# Side-chain replacements in a minibinder against an Anopheles globin

A phenylalanine, one helical turn from an isoleucine, marked the site studied here on a globin domain-containing protein from Anopheles. The binder was a helical miniprotein of 67 residues. All structures were models, and every gain, loss or preservation of binding was computed rather than measured.

Target sequence: MADSTGLSAAEKISLFSAWGLIRKDLDVHGRNMLLLLFQKYPHYTDYFDFTDDTKADSLVDNKSLFAQSIHIVKALGSLIEYGLKDTRLFHETLKRIARWHEQRNVYGCDVLIIGEVMLTYLTQTLGRQTPAMLGDAFQKLFQTISYRFPAGPAE

Starting binder sequence: SSASNLTPDEIARFQPAVERAASEEPPSEEQLRIIARYFRGLGNDQGLDLVRELFGISPEELADLLR

Computed backbone of the complex, before any changes:
């Protein structure tokens, strides 16, 4: 049975398994997730300010990108590792994440796209260690997150 | 750690054990043991805490599962 996070016990366990496998190198994985997002959906580079790191030769070496990627994976990690064990904390944490994105033109559809890209990255990275329910778990998690964001422009 | 102490068989047994434990009332010790040892083998303390919360097991019961 799913709770107010949208996930069943089995899906939560799958998420904790996958997150535990990547947690030691979240800085690398966060950067690579954003790079994959830009590869698949190049217009998302417009959402990030890379110009603050004037010494970077490429996006791979860009410290502003790196700092922003850390924010993303830490926010997601909070929802997974703390929020999925405590649904009241989950929803309070999610409200804070959504409020941080106010006035940044991030909509529910953008959340779903980021979730799809992160899932693709995790599946490629974990290979045969990918939990069988990770896909369902990620889709449901990001659907729940997306409901806290505006559905589109002029919402 | 990123270097897993898990065999391929232990990895393969994880997901079926999760599905069975989630559908049983109460979950069998065998399924809980497989799940707990999987998280311990990964060094995933957060996963062990999740197992305790989801299945209502005590710290003593978790210790017994991990023996």
């Amino acid at each position: 049975m799913a709770d107010s996070t949208g996930l069943s016990a089995a899906e939560k366990i799958s998420l904790f398994s996958a997150w535990g496998l990547i947690r030691k190198d979240l800085d690398v994985h966060g950067r690579n997730m954003l790079l994959l997002l830009f590869q698949k959906y190049p217009h998302y580079t417009d959402y990030f300010d890379f110009t603050d790191d004037t010494k970077a030769d490429s996006l791979v070496d860009n410290k502003s990108l790196f700092a922003q990627s850390i924010h993303i994976v830490k926010a997601l990690g909070s929802l997974i590792e703390y929020g999925l064990k405590d649904t009241r904390l989950f929803h309070e944490t999610l409200k804070r994440i959504a409020r941080w994105h106010e006035q940044r033109n991030v909509y529910g559809c953008d959340v779903l796209i980021i979730g799809e890209v992160m899932l693709t990255y995790l599946t490629q990275t974990l290979g045969r260690q990918t939990p069988a329910m990770l896909g369902d778990a990620f889709q449901k998690l990001f659907q729940t997150i997306s409901y806290r964001f505006p559905a589109g422009p002029a919402e | 750690s990123s270097a897993s102490n898990l065999t391929p068989d232990e990895i393969a047994r994880f997901q079926p054990a999760v599905e069975r434990a989630a559908s049983e009332e109460p979950p069998s010790e065998e399924q809980l043991r497989i799940i707990a040892r999987y998280f311990r083998g990964l060094g995933n303390d957060q996963g062990l805490d999740l197992v305790r919360e989801l299945f209502g097991i005590s710290p003593e019961e978790l210790a017994d599962l991990l023996r």

In the starting model, the binder's Phe39 and Leu50 both lay against the target's Ile13 and Phe16. Its Phe14, Val18, Leu54 and Phe55 also touched that isoleucine. Among the polar contacts, binder Tyr38 hydrogen-bonded to target Ser17, and binder Asp49 formed a salt bridge with target Lys85.

Each variant was built on the running best, initially the starting binder, and compared with it. Replacements such as V18Y always refer to the binder.

## Variant 1

As a result of I11H, V18Y, Y38A and D49E, predicted affinity fell sharply. No reliable pose emerged, so only the old contacts offered clues. Binder Val18 had rested on target Ala10 and Ile13, where a tyrosine may have been too bulky. Alanine at 38 could not keep the hydrogen bond to target Ser17, and glutamate lengthened the acid paired with target Lys85. Binder Ile11 had made no lasting contact.

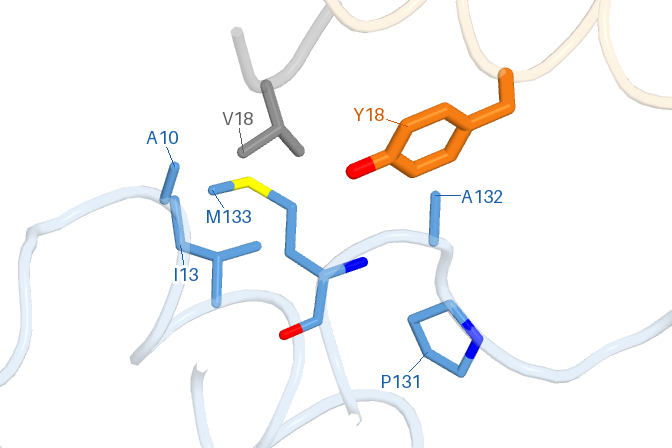
V18Y, laid onto the earlier pose near target Ala10, Ile13 and Met133, with the old side chain gray, the new one orange and target residues blue. These views use one predicted model apiece and draw its polar contacts as dashes; the text follows the consensus of the predictions, so the two can differ.

## Variant 2

With I11L, L42I and L50V made, binding would probably have been severely compromised. The model could not place the binder with confidence. Its Leu50 had spanned target Lys12, Ile13, Phe16 and Lys85, and the shorter valine perhaps could not reach them all. Position 42, which had touched target Leu21, also gained a branch near the backbone, so the cause remained uncertain.

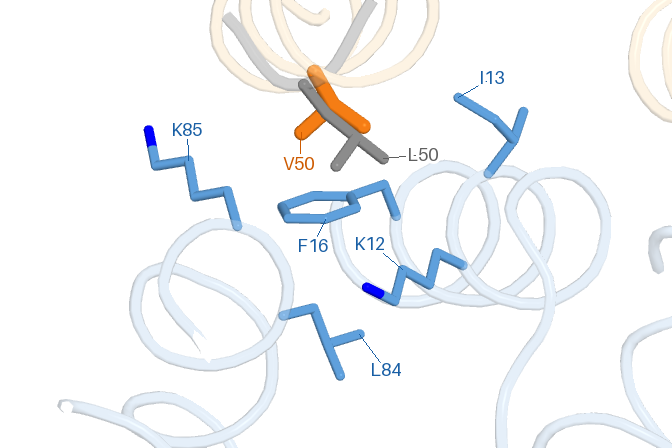
L50V beside target Lys12, Ile13, Phe16 and Lys85.

## Variant 3

The variant with E19L, F39L and N44R was expected to bind less tightly than the running best. Its pose shifted, and none of the new side chains held a stable contact. Binder position 39 let go of target Ile13, Phe16 and Ser17, while position 44 lost its hydrogen bond to the backbone of target Phe16. Glu19 had only grazed the target. The binder's Phe14 and Val18 shed contacts too, suggesting that the disturbance had spread to the first helix.

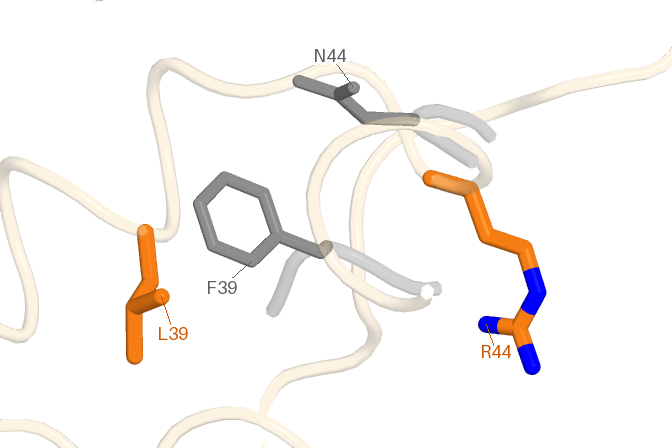
F39L and N44R, with the old binder laid onto the new pose and no target residue near enough to draw.

## Variant 4

When S1Q, I11Q, F39Q and D49Q were introduced, modelled binding weakened greatly, leaving no trustworthy pose. Binder positions 1 and 11 had contributed little contact. The likelier causes were a polar amide replacing the ring against target Ile13 and Phe16, and the loss of the negative charge facing target Lys85.

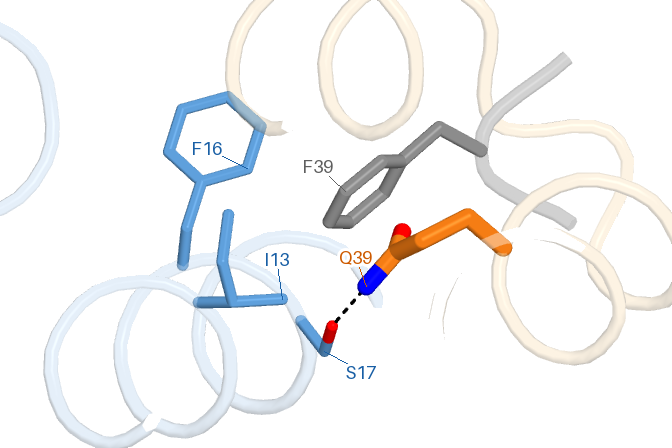
F39Q beside target Ile13, Phe16 and Ser17.

## Variant 5

Placed in the running best, I11A, G43N, L50F and L54W seemed highly unfavorable to predicted binding. No convincing complex formed. The two binder leucines had sat side by side on target Ile13, with Leu54 also reaching target Ala9, and two large rings may have overcrowded that surface. Positions 11 and 43 had lacked stable contacts, although replacing a loop glycine can strain a fold.

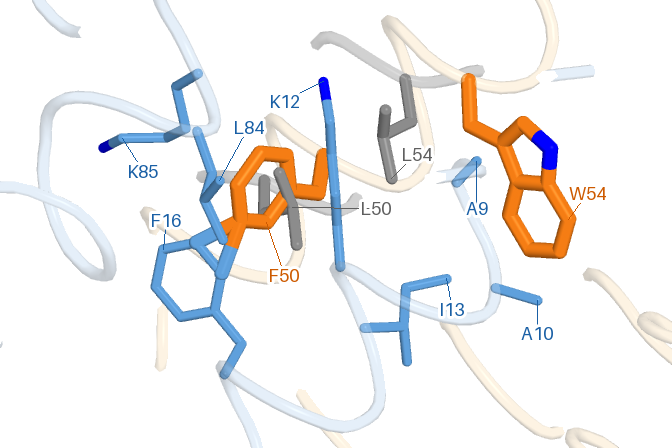
L50F and L54W beside target Ala9, Lys12, Ile13 and Phe16.

## Variant 6

The short version for S1M with F39L: likely much worse binding. The binder's placement became uncertain. Its terminal Ser1 had merely brushed target Lys24, whereas its Phe39 had covered target Ile13, Phe16 and Ser17. Leucine kept the hydrophobic character but not the broad, flat ring, making position 39 the stronger suspect.

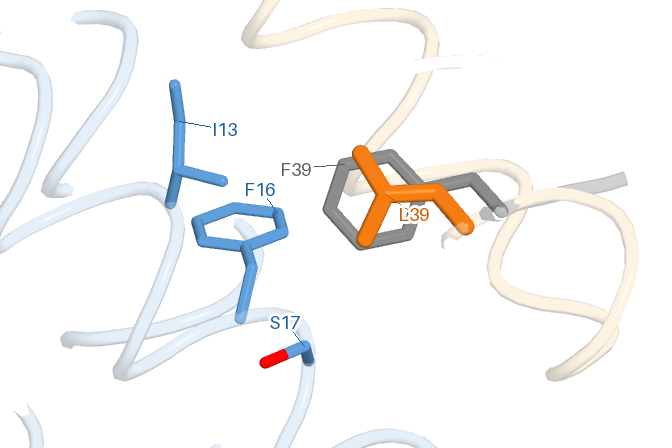
F39L beside target Ile13, Phe16 and Ser17.

## Variant 7

Following A22M, Y38F and L50Y, computed affinity dropped steeply. There was no dependable pose to inspect. Phenylalanine at 38 lacked the hydroxyl for bonding to target Ser17, and tyrosine brought bulk and polarity into the space binder Leu50 had filled beside target Ile13 and Phe16. Methionine also enlarged a position that had just skimmed target Ala10.

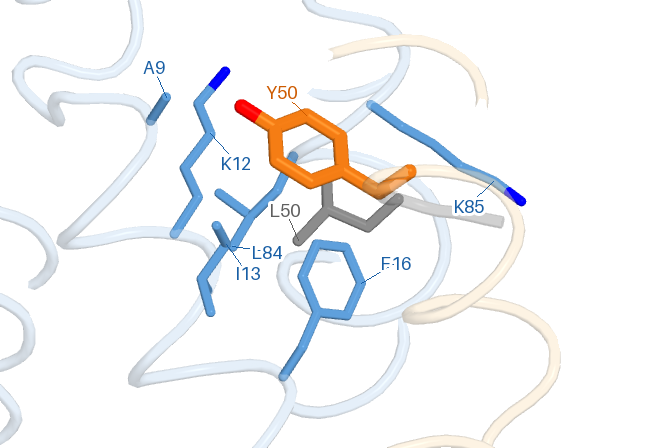
L50Y beside target Lys12, Ile13, Phe16 and Lys85.

## Variant 8

Making V18D, Y38F and L50K would probably have badly impaired binding. Modelling gave no clear pose. Two hydrophobic binder residues on target Ile13 had become charged, and burying a charge is costly. Lysine at 50 might also have been repelled by target Lys12 and Lys85, while position 38 again lost its hydroxyl.

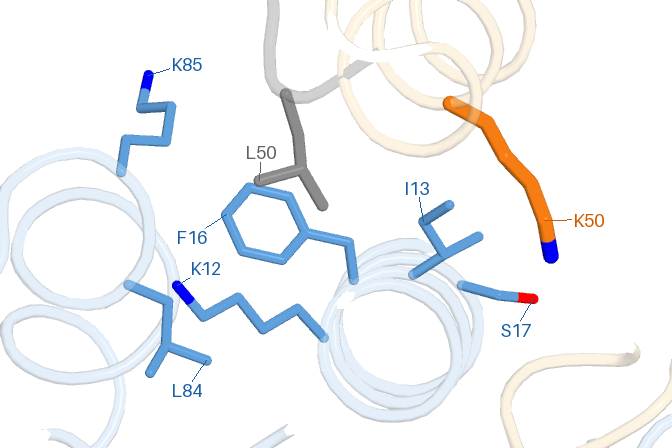
L50K, laid onto the earlier pose near target Lys12, Ile13, Phe16 and Lys85.

## Variant 9

The N44I and Q46L variant was predicted to bind more tightly than the running best, and took its place. Binder Ile44 traded a backbone hydrogen bond for packing against target Phe16 and Gly20. Binder Leu46 gave up the hydrogen bond to target Lys85, kept target Phe16 and Glu81, and added target Tyr82. Nonpolar contact around these two rings may have been worth more than the lost bonds.

The binder's first helix also rearranged its contacts. Phe14 left target Ile13 and Ser17, while Pro8, Asp9 and Ile11 reached target Gln129, Arg128 and Leu21, respectively. Both replacements were carried forward.

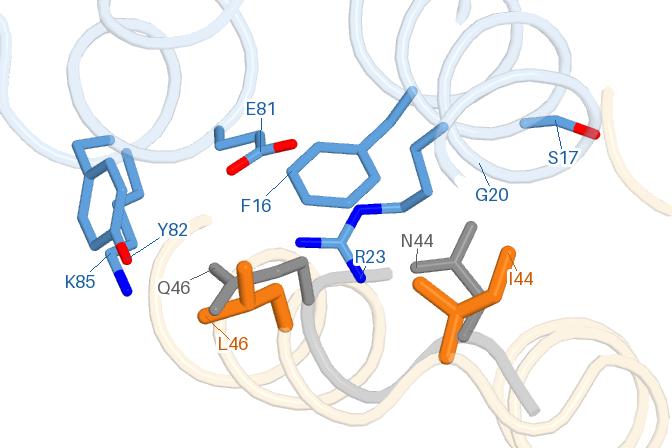
Q46L and N44I beside target Phe16, Gly20, Glu81 and Tyr82.

## Variant 10

Once Q15H, E19L and L46I were introduced, predicted binding became far weaker. In the running best, binder Glu19 had hydrogen-bonded to target Ser14 and the backbone of target Ala132 and Met133. Leucine could make none of these bonds and touched only Ala132. Binder His15 kept a bond to the backbone of target Gln129 but lost the one to target Ser17, and binder Ile46 exchanged target Tyr82 for Arg23. The lost polar network was a plausible cause.

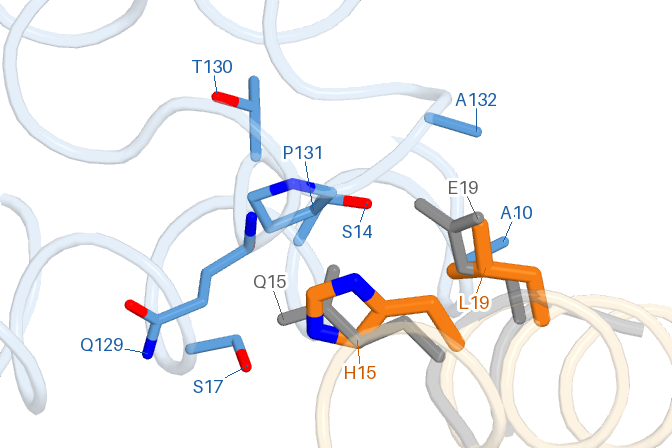
E19L and Q15H beside target Ser14, Ser17, Gln129 and Ala132.

## Variant 11

In the running best, Q15N, A22M, Y38F and D49E appeared very unfavorable to computed binding. The complex could not be modelled reliably. Asparagine may have been too short to link target Ser17 and Gln129 as binder Gln15 had, and methionine too large where binder Ala22 met target Ala10 and Ile13. The other two replacements altered the partners of target Ser17 and Lys85.

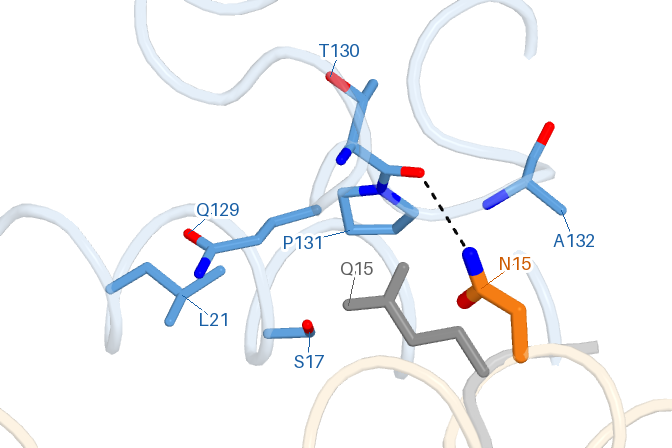
Q15N beside target Ser17, Gln129 and Pro131.

## Variant 12

The short version for L54V with P59E: likely no real change, so neither was kept. Binder Val54 retained target Ala9 but lost target Lys12 and Ile13, and position 59 stayed out of contact. New packing of binder Phe55 on target Ile13, and of binder Asp49 on target Lys85, may have compensated.

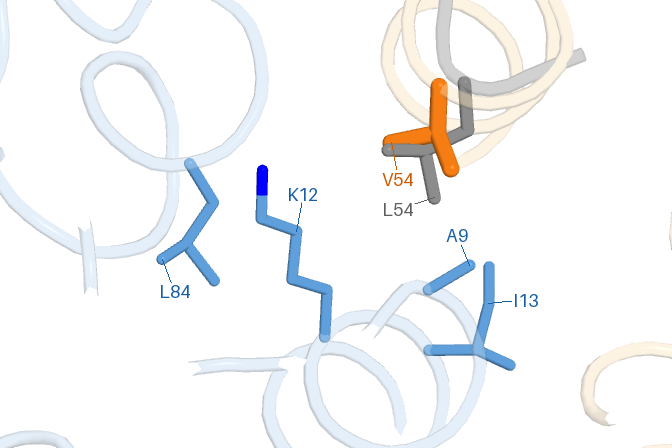
L54V beside target Ala9, Lys12 and Ile13.

## Variant 13

As a result of L50Y and E53P, modelled affinity decreased greatly. Binder Tyr50 still touched target Phe16 and Lys85, but not Ile13 or Leu84. Proline removed the contact between position 53 and target Lys85, and may have distorted the binder's third helix. A few contacts appeared around binder positions 42 to 45, but the first helix lost its hold on target Arg128 and Gln129.

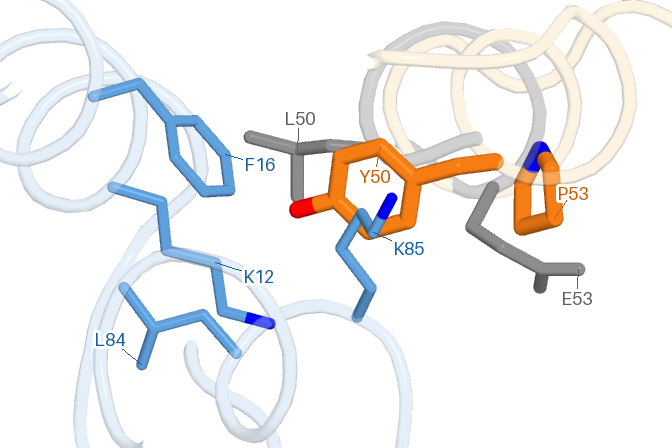
L50Y and E53P near target Phe16, Leu84 and Lys85, with the old binder laid onto the new pose.

## Variant 14

With I35M, I44D, V51L and L54V made, binding would probably have improved, and this variant became the running best. Binder Leu51 packed against target Ile13, which the shorter valine had hardly reached. Binder Val54 this time kept target Ala9, Lys12 and Ile13. Binder Asp44 still touched target Phe16, so that position evidently did not require a hydrophobic residue, and Met35 remained marginal.

The binder's Phe14 returned to target Ile13 and Ser17 and its Val18 to target Ala10, while the contacts gained by Pro8, Asp9 and Ile11 disappeared. Fuller coverage of target Ile13 may have explained the gain, but no single replacement could be credited.

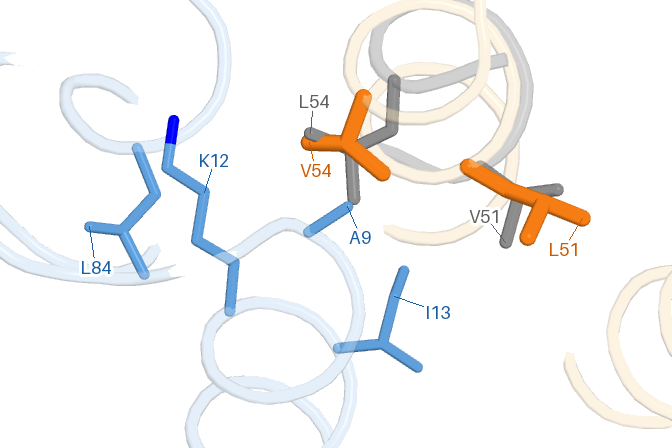
L54V and V51L beside target Ala9, Lys12 and Ile13.

## Variant 15

The E19N and A22V variant was expected to bind far less tightly than the running best. Binder position 19 touched the target only lightly before and after, while position 22 moved from target Met133 to Ala10. Despite new contacts with target Ser14 and Ser17, binder Leu51 lost target Ile13 and binder Val54 lost target Lys12. The larger valine at 22 may have nudged the binder out of its seat.

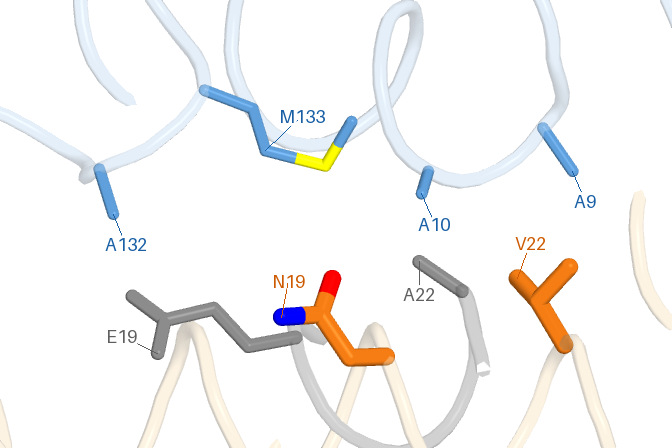
A22V and E19N beside target Ala10, Ala132 and Met133.

## Variant 16

When S1M, P16A and Q31N were introduced, predicted binding improved, giving a new running best. None of these positions held a stable target contact before or after, so direct contacts did not explain the result. Removing a proline may have regularized the binder's first helix, where Gln15 regained a hydrogen bond to the backbone of target Gln129. The tolerance of S1M here also pointed further toward F39L as the trouble in variant 6.

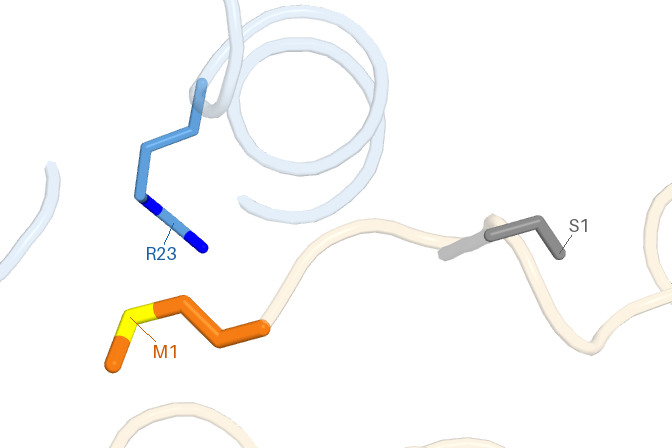
S1M near target Arg23, with the old binder laid onto the new pose.

## Variant 17

Placed in the running best, I11L, F14L, M35R and D44N seemed strongly unfavorable to modelled binding. No credible pose remained. The binder lost the Phe14 ring from target Ile13 and Ser17, and gained a charge at 35, close to that same isoleucine. Either could have mattered. Position 11 had been peripheral, and asparagine at 44, by target Phe16, simply restored the starting residue.

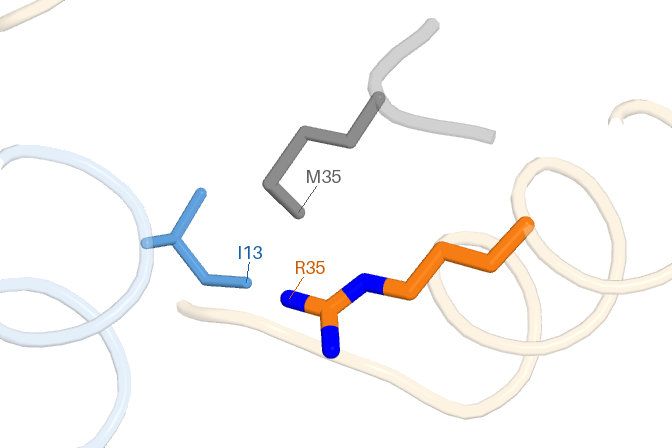
M35R, laid onto the earlier pose near target Ile13.

## Variant 18

The short version for Y38I, D49A and F55L: likely much weaker binding. The model found no secure placement. Alanine could not maintain the salt bridge to target Lys85, and leucine replaced a ring resting on target Ala9. Binder Tyr38 by then only grazed target Leu21, though it may have supported the binder's own fold.

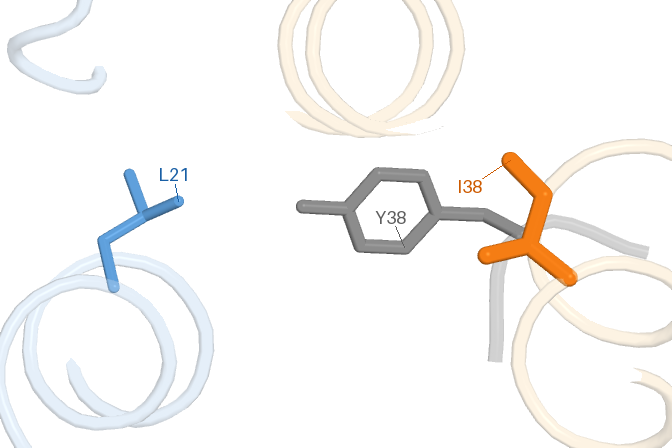
Y38I beside target Leu21.

## Variant 19

After A3E, F39L and G47A, computed affinity declined sharply. Binder Leu39 failed to hold target Ile13 and Phe16, and binder Val18 came away from target Ile13 and Met133. Alanine at 47 did pack against target Phe16, but apparently could not make up for the missing ring. Position 3 remained out of contact.

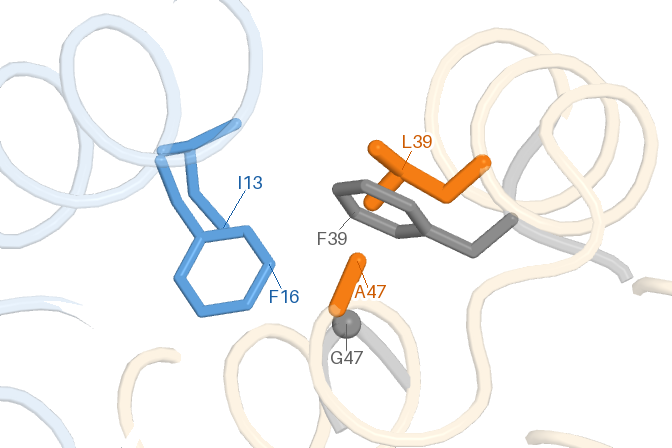
F39L and G47A beside target Ile13 and Phe16.

## The resulting design

The best design overall was variant 16, with a confidently modelled interface and far better predicted binding than the start. It carried S1M, P16A, Q31N, I35M, N44D, Q46L, V51L and L54V.

Final binder sequence: MSASNLTPDEIARFQAAVERAASEEPPSEENLRIMARYFRGLGDDLGLDLLREVFGISPEELADLLR

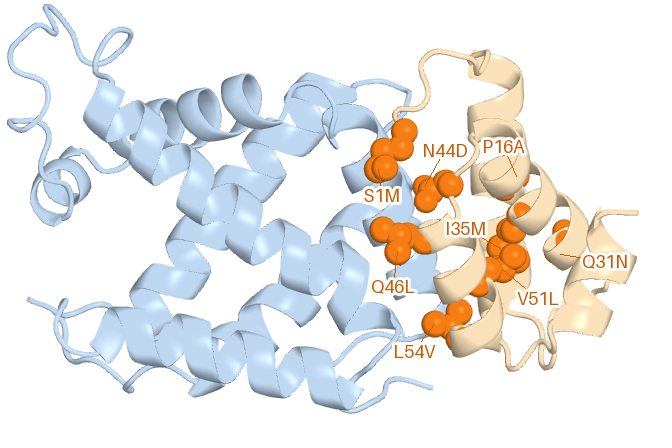
The whole final complex, with the target pale blue, the binder pale orange and side chains that differ from the start as orange spheres.

## What this target wants from a binder

The predictions favored close nonpolar coverage of target Ile13 and Phe16. Binder Phe39 and Leu50 touched both, and every variant that replaced either fared worse, though always alongside other replacements. Binder Phe14, Val18, Leu51 and Val54 surrounded target Ile13, Phe55 covered target Ala9, and Leu46 joined target Phe16 to Tyr82. Binder position 44 was more permissive, with both isoleucine and aspartate appearing in improved designs.

At the edges, the models favored binder Asp49 paired with target Lys85, Gln15 bonded to the backbone of target Gln129, and a small Ala22 beside target Met133. Tyr38 also seemed worth keeping, although its final contacts did not show why.

The predictions argued against removing the ring at binder position 39, resizing Leu50, adding charge or large rings against target Ile13, and placing proline within the third helix. Because replacements always came in groups, these preferences remained inferences, best supported at binder positions 39 and 50.